Biochemist: Let's begin with the surface. The target is an RNA 2',3'-cyclic phosphodiesterase from Edaphobacter, possibly just one domain of it. The binder, a 68-residue miniprotein, covers one face of a helix, a neighbouring strand and a proline-rich loop.
Target sequence: MKMRLFVGIALDPALTDALKRLTASLRRAGDGLRWSSPESWHITLQFLGATDPQCYESLLARLSEIHRPPLAIHLGVPDVFERAGVFHIGVLPSQHLTALERHVVAATALCGIRPEDHPYHPHITLVRSKGHEGRRGLHALLEHLHSPHTLPSFTAHEFLLYQSLPTPTGSRYEIRARFPLSSPPAQ
Starting binder sequence: MRRYKAKKEDFKFKLLSKEGNRLKYNVTVNAIDEDGKKTELATSMSIDSKTQTLDDLEKAVRKYLNID

The two are predicted to dock like this:
Amino acid sequence: MKMRLFVGIALDPALTDALKRLTASLRRAGDGLRWSSPESWHITLQFLGATDPQCYESLLARLSEIHRPPLAIHLGVPDVFERAGVFHIGVLPSQHLTALERHVVAATALCGIRPEDHPYHPHITLVRSKGHEGRRGLHALLEHLHSPHTLPSFTAHEFLLYQSLPTPTGSRYEIRARFPLSSPPAQ
Amino acid sequence: MRRYKAKKEDFKFKLLSKEGNRLKYNVTVNAIDEDGKKTELATSMSIDSKTQTLDDLEKAVRKYLNID
């Protein structure tokens, strides 16, 4: 049975709390939108897709070889990905985030995972539209954000291998493995 | 930095490569986090086969991943 996997970074508590307040101020019942739960919020490094169980062991081994320092994460502005129907908060690219993403892509390529052929746009998905009717609701969210507020930054000390599990209302994510971002041991 | 607990039997060592006396292992640990939930930790680490054992590797991994 194939597993739906992705590699990502979880948010720290301070950013999670800030995003809970932001989304609570915007959310309306019956708005035609699918609001992601706080437990599901993350920054994707790479979508791996449907993955055979044999590949899972290879992924653990190859991802375990990545030794990178803790990574500062700085948030950008809210925006909408038009074609995907996604309201999100941008994550500012940095040399260290870009390097980690490249190391992840290189490691998973050794497991037979084909990288996507487009630029990496780090972000946090908060809301998805339900069909075309919901797309207008996504843009209304941007209009309701009148004041620029700086969301807190945080330092990531690990990256994660997630499994995506379907639910009646969308997806639930399970952490399958944790990989430290720390100084390598002196050996 | 998160803290974990694990018993010796929760560690698995898989040899990834050998270059002379240098043995590189994938180490996975079925650990318990601060909330009492099960989680799997993974890293890789090398030892010198002439001077170090898997017990030494376990100790080094415990320090590196903050495992009690």
What holds the two together at the outset?

Structural biologist: Mostly binder strand 3, which runs beside the target strand containing R178. Binder residues E40 and A42 each make backbone-to-backbone hydrogen bonds with R178, while L41 rests against it. S44 reaches the target's helix at S64 and E65, and also H67. Binder K24 forms a salt bridge with E65, and binder Y64 sits over the prolines P180, P184 and P185. All of this is computed, not measured: a model predicts each complex, and variants are judged by comparing its interface scores. Whether any of these designs really binds is unknown.

Biochemist: Categorise R2H, N26D and M45K, made together: affinity-enhancing, affinity-reducing or affinity-neutral? They fall in a loop, on strand 2 and on strand 3.

Structural biologist: Affinity-reducing by prediction, and strongly. In the incumbent, R2 lies near the like-charged R178, N26 packs against A61 and hydrogen-bonds to S64, and M45 covers P185. With all three replaced, the model finds no placement it trusts. One plausible factor is that lysine is a poorer partner for a proline than methionine, but the three effects can't be separated. The starting design remains the incumbent.

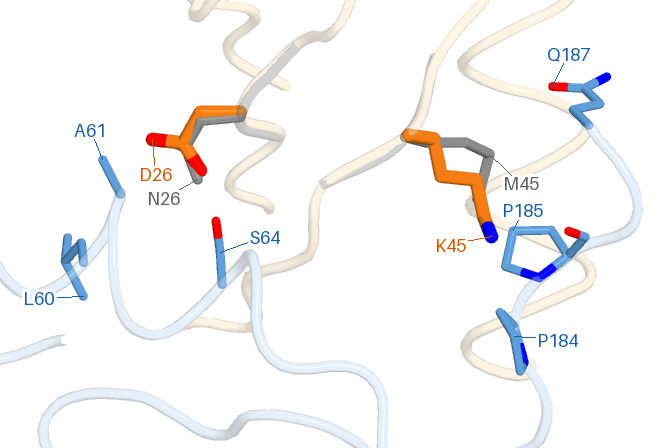
Replacements N26D and M45K, laid onto the earlier design's pose, with old side chains in gray, new ones in orange and target residues L60, A61, S64, P184, P185 and Q187 in blue. These views use one predicted model apiece and draw its polar contacts as dashes; some don't hold up in repeat predictions, and the text doesn't count them.

Biochemist: Does T43S, on strand 3, hurt the binder's binding?

Structural biologist: Yes, it is predicted to hurt binding badly. T43 packs on the target's P180, and with serine there the model loses a dependable pose. Serine lacks threonine's methyl group, so a likely reason is lost nonpolar contact with the proline. It is a large effect for so small a change. The incumbent stands.

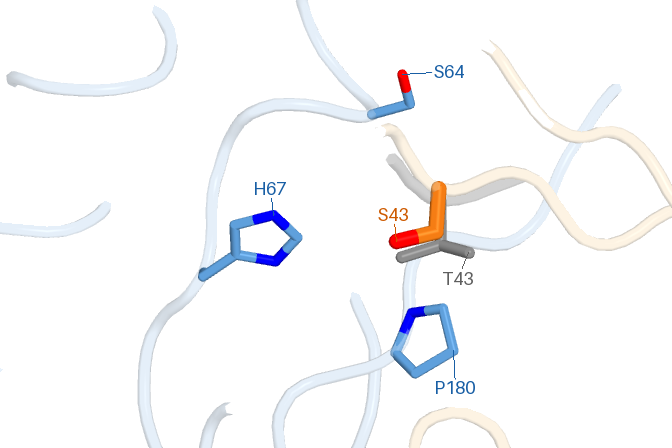
Replacement T43S, shown with target residues S64, H67 and P180.

Biochemist: Would the K24Y, N26D, T39H variant hurt the binder's grip on the target? The first two are on strand 2, the third on strand 3.

Structural biologist: Yes, the prediction is a much weaker grip. K24 pairs its positive charge with E65, N26 touches A61 and S64, and T39 hydrogen-bonds to R178. None of those contacts can be read with confidence in the variant. Tyrosine can't replace lysine's charge opposite E65, which may be part of the problem, though the trial doesn't isolate it. The starting design is kept.

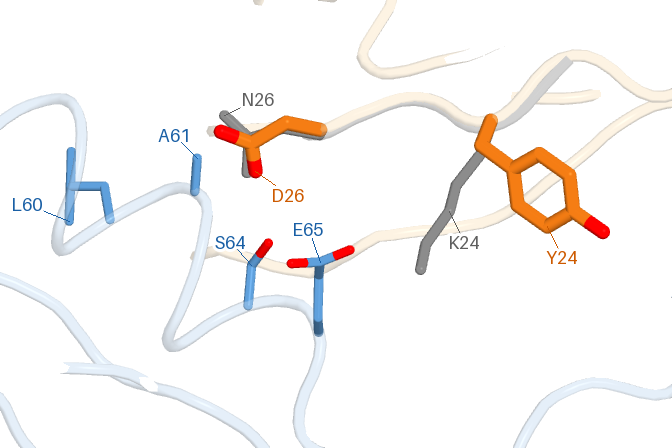
Replacements K24Y and N26D, laid onto the earlier design's pose, with target residues L60, A61, S64 and E65.

Biochemist: I wonder if you could help me understand the effect of Y64D, on the binder's helix, on how well it recognises the target.

Structural biologist: Recognition suffers, according to the model. Y64 hydrogen-bonds to H67 and lies against P180, S182, P184 and P185. The aspartate manages only a marginal touch on S183, and M45 also loses its contact with P185. The likely reason is that a short, charged side chain can't offer prolines the broad aromatic surface that tyrosine does. The variant is dropped.

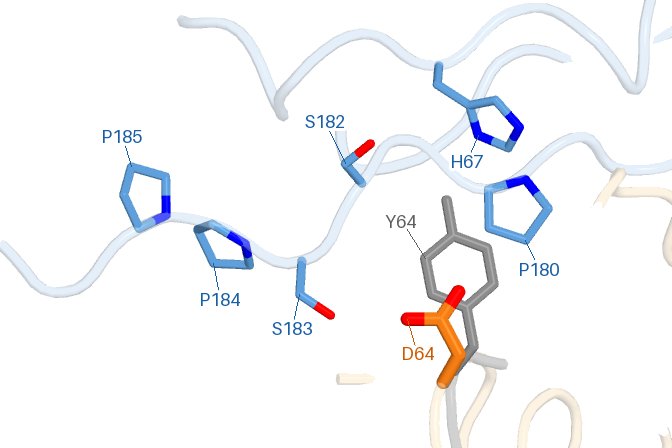
Replacement Y64D, shown with target residues H67, P180, S182, S183, P184 and P185.

Biochemist: If we introduced L41D on strand 3, should we expect the binder to improve? It would put a negative charge near R178.

Structural biologist: No, expect a steep decline in predicted binding. L41 packs on R178, and the aspartate variant has no reliable pose. Opposite charges might have suggested a gain, so the result hints that leucine's nonpolar bulk matters more here than a charge would. The incumbent is unchanged.

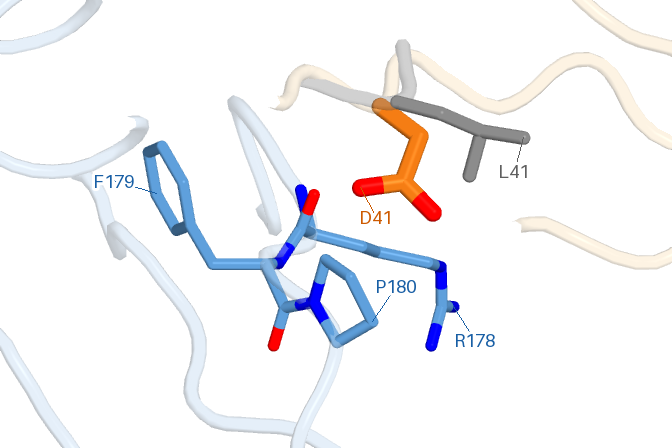
Replacement L41D, laid onto the earlier design's pose, with target residues R178, F179 and P180.

Biochemist: Next door is A42F. Affinity-enhancing, affinity-reducing or affinity-neutral?

Structural biologist: Affinity-reducing, and severely so in the prediction. A42 shares backbone hydrogen bonds with R178, and its small side chain touches F179. An aromatic residue facing another aromatic sounds attractive, yet the modelled complex becomes unreliable. Phenylalanine is far larger than alanine, so crowding is the simplest inference. Alanine stays.

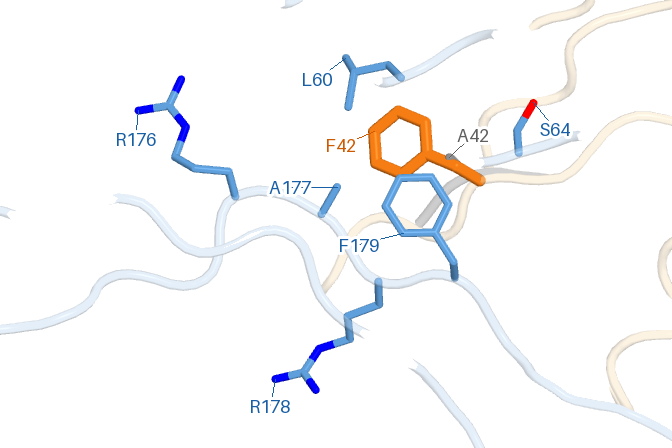
Replacement A42F, shown with target residues L60, S64, R176, A177, R178 and F179.

Biochemist: Does N26S, on strand 2, hurt the binder's binding?

Structural biologist: No, it is predicted to help. The serine still packs on A61 but gives up asparagine's hydrogen bond to S64. Meanwhile, S44 on the binder gains packing against that same S64. Serine's smaller size may suit the spot, but the contacts don't really explain the gain. N26S is carried forward, so the incumbent is now the starting design with S26.

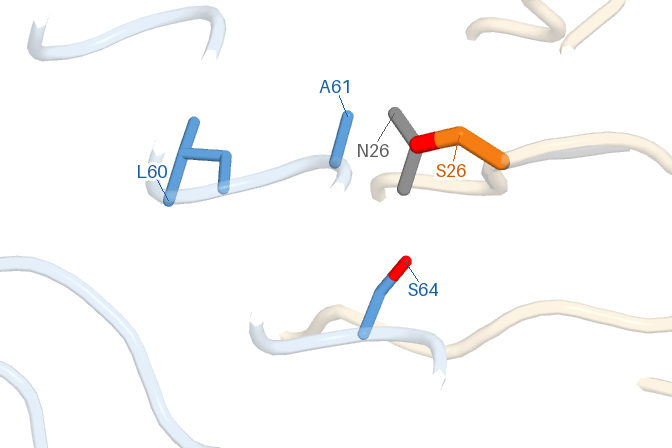
Replacement N26S, shown with target residues L60, A61 and S64.

Biochemist: With S26 in place, would the T43R variant hurt the binder's grip on the target?

Structural biologist: Yes, it is expected to weaken binding greatly. T43 packs on P180, whereas the arginine turns up at H67, packing there and forming a hydrogen bond. That new contact comes with losses: S44 no longer packs on S64, M45 leaves P185 and Y64 leaves P180. Arginine is much longer than threonine and charged, so it probably fits poorly where threonine met the proline. The S26 design remains the incumbent.

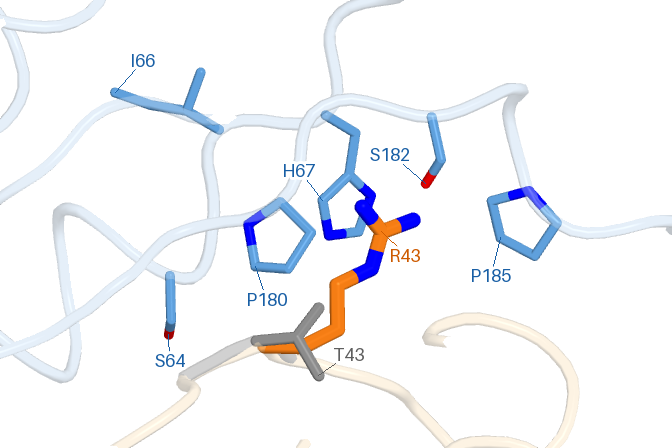
Replacement T43R, shown with target residues S64, I66, H67, P180, S182 and P185.

Biochemist: I wonder if you could help me understand what R22Y, T39I and A42N together do to recognition of the target. R22 is on strand 2, the others on strand 3.

Structural biologist: Recognition suffers heavily in the prediction. R22 has only a fringe contact with Q187, so it has little to lose. T39 hydrogen-bonds to R178 and packs on it, and A42 pairs with R178 through its backbone while touching F179. The variant yields no trustworthy pose. Isoleucine can't make the side-chain hydrogen bond that threonine can, which may contribute, but blame can't be assigned among the three. The incumbent holds.

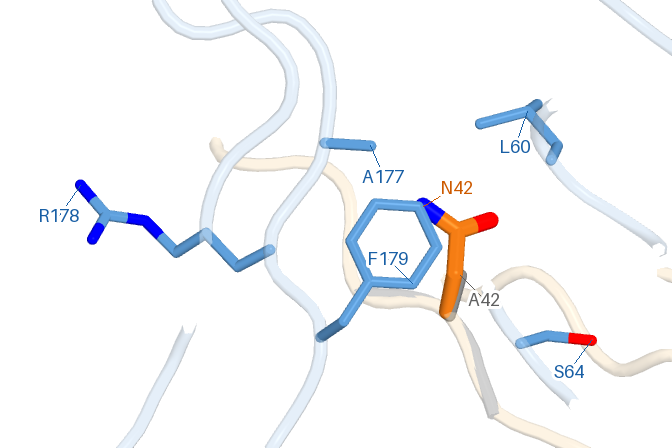
Replacement A42N, laid onto the earlier design's pose, with target residues L60, S64, A177, R178 and F179.

Biochemist: If we introduced E40Y, L41Y and S46N, all on strand 3, should we expect the binder to improve?

Structural biologist: No, expect a marked decline by the model's reckoning. Yet some contacts look richer. Y40 packs on L60 and A177 and keeps the backbone pairing with R178, while Y41 still packs on R178 and adds a hydrogen bond to E158. N46 only grazes Q187, where S46 had no steady contact. Against that, S26 leaves A61, T39 stops packing on R178 and S44 stops packing on S64. Those losses may outweigh the gains, but this trial can't say which replacement causes them. None is kept.

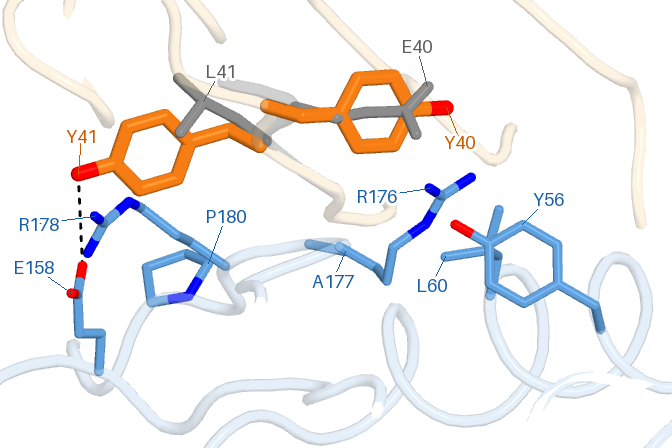
Replacements E40Y and L41Y, shown with target residues Y56, L60, E158, R176, A177, R178 and P180.

Biochemist: Categorise K24R, S44F and Y64L, made together on strand 2, strand 3 and the helix.

Structural biologist: Affinity-reducing, with a large predicted loss. In the incumbent, K24 forms its salt bridge with E65, S44 hydrogen-bonds to S64 and H67, and Y64 bonds to H67 and S182 while covering P180 and P185. The variant has no confident arrangement. Phenylalanine can't make serine's side-chain hydrogen bonds, a likely cost, though the other two changes may matter as well. The incumbent survives intact.

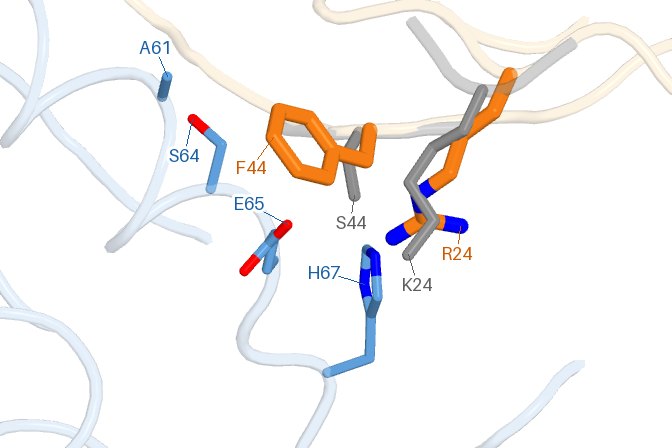
Replacements S44F and K24R, shown with target residues A61, S64, E65 and H67.

Biochemist: Does K24E on its own hurt the binder's binding?

Structural biologist: Yes, it is predicted to hurt binding severely. The lysine's salt bridge with E65 becomes two negative charges near each other, and repulsion is the natural inference. S26 picks up a hydrogen bond to S64, but S44 loses its packing there. K24 is retained.

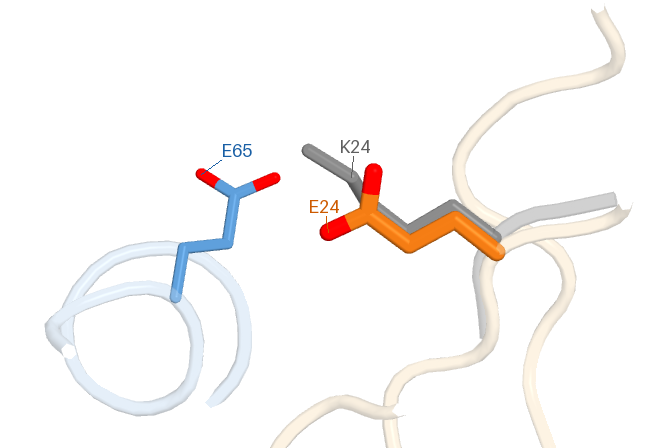
Replacement K24E, shown with target residue E65.

Biochemist: Would the R2D variant hurt the binder's grip on the target? It would remove a like charge from beside R178.

Structural biologist: Yes, the predicted grip is much weaker. D2 makes no steady contact with the target, so the hoped-for attraction to R178 doesn't appear, and S44 loses its packing on S64. These contacts don't account for so large a drop. R2 stays in the incumbent.

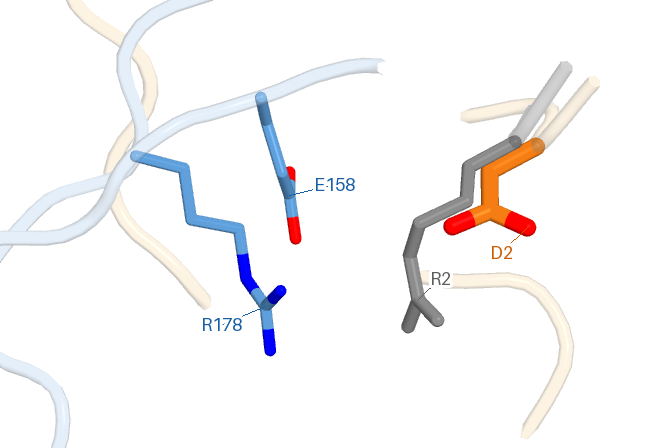
Replacement R2D, shown with target residues E158 and R178.

Biochemist: I wonder if you could help me understand how S44D, on strand 3, affects recognition.

Structural biologist: Recognition is predicted to suffer greatly. S44 is the busiest polar residue here: its side chain and backbone both hydrogen-bond to S64 and to H67, and it packs on S64 and E65. With aspartate, the pose can't be trusted. The added negative charge would sit near E65, so repulsion is a reasonable guess. Serine is kept.

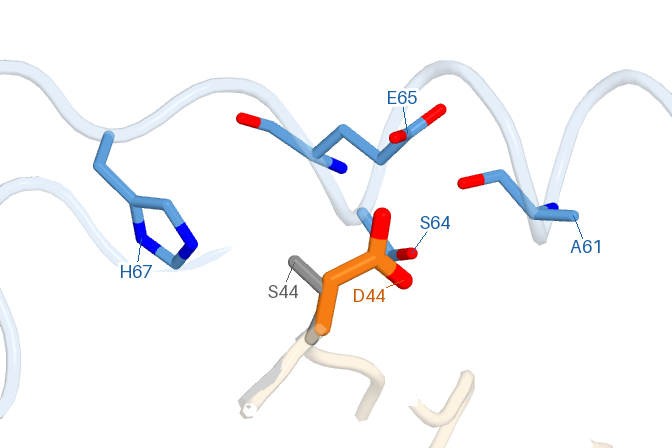
Replacement S44D, laid onto the earlier design's pose, with target residues A61, S64, E65 and H67.

Biochemist: If we introduced E40Y alone, should we expect the binder to improve?

Structural biologist: Yes, improvement is expected. E40 offers only its backbone bonds to R178. Y40 keeps those and adds packing on L60, R176 and A177, though S26 loses its contact with A61. The aromatic ring probably gains by covering nonpolar surface that glutamate left bare. It also suggests that the earlier trio failed because of L41Y, S46N or the combination, not E40Y by itself. The incumbent now carries S26 and Y40.

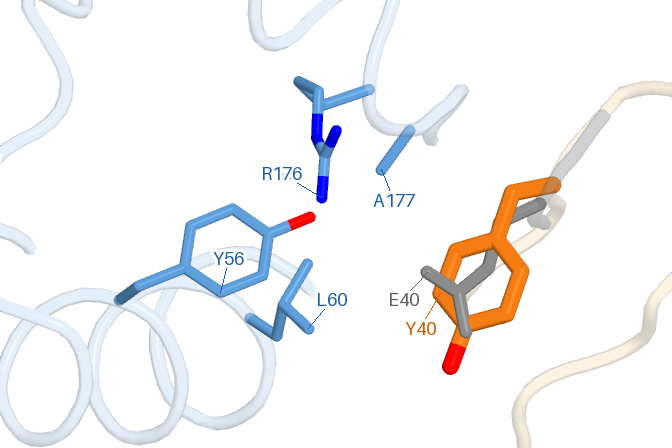
Replacement E40Y, shown with target residues Y56, L60, R176 and A177.

Biochemist: Categorise R2K, Y40L and M45Q, made together on that incumbent.

Structural biologist: Affinity-enhancing, by prediction. K2 remains a like charge near R178. L40 still packs on L60 and A177 and keeps the backbone bonds to R178, but gives up R176. Q45 packs on P185 just as M45 did. Leucine is nonpolar, so it plausibly suits L60 and A177, but the contacts barely change and don't show where the gain arises. All three replacements are adopted as a set.

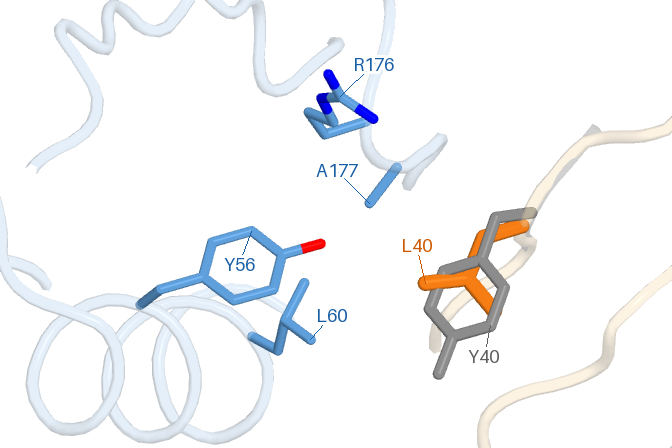
Replacement Y40L, shown with target residues Y56, L60, R176 and A177.

Biochemist: So which design finishes as the overall best?

Structural biologist: This last one, which differs from the start by R2K, N26S, E40L and M45Q. It is predicted to bind far better than the starting design, through a confidently modelled interface.
Final binder sequence: MKRYKAKKEDFKFKLLSKEGNRLKYSVTVNAIDEDGKKTLLATSQSIDSKTQTLDDLEKAVRKYLNID

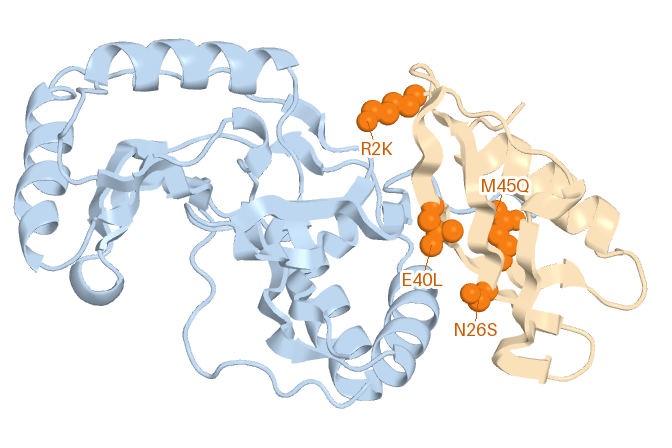
The whole final complex, with the target in pale blue, the binder in pale orange and the side chains that differ from the start as orange spheres.

Biochemist: What, then, does this target want from a binder?

Structural biologist: The predictions favor a strand laid along R178, with a particular side chain at each step. Position 40 wants nonpolar or aromatic cover for L60 and A177: tyrosine alone beats glutamate, and leucine does well within a set. Position 41 favors leucine over aspartate, and 42 favors small alanine over phenylalanine. Position 43 wants threonine against P180, since serine and arginine each fail alone. Position 44 wants serine for S64 and H67, and aspartate there is costly.

Biochemist: And away from that strand?

Structural biologist: Keep a positive charge at 24 to face E65, with lysine the safe choice, because arginine appears only in a failed set. Keep tyrosine at 64 over the prolines, as aspartate is worse. Serine is preferred to asparagine at 26. Position 45 can be methionine or glutamine against P185, while lysine is doubtful, having failed only in company. At position 2, arginine and lysine both appear in successful designs, whereas aspartate is strongly disfavored for reasons the contacts don't reveal.

Biochemist: What should a designer avoid above all?

Structural biologist: Negative charge near E65, bulk at position 42, and trusting a single attractive contact. Several variants gain one and are still predicted to bind worse, because neighbouring contacts slip away.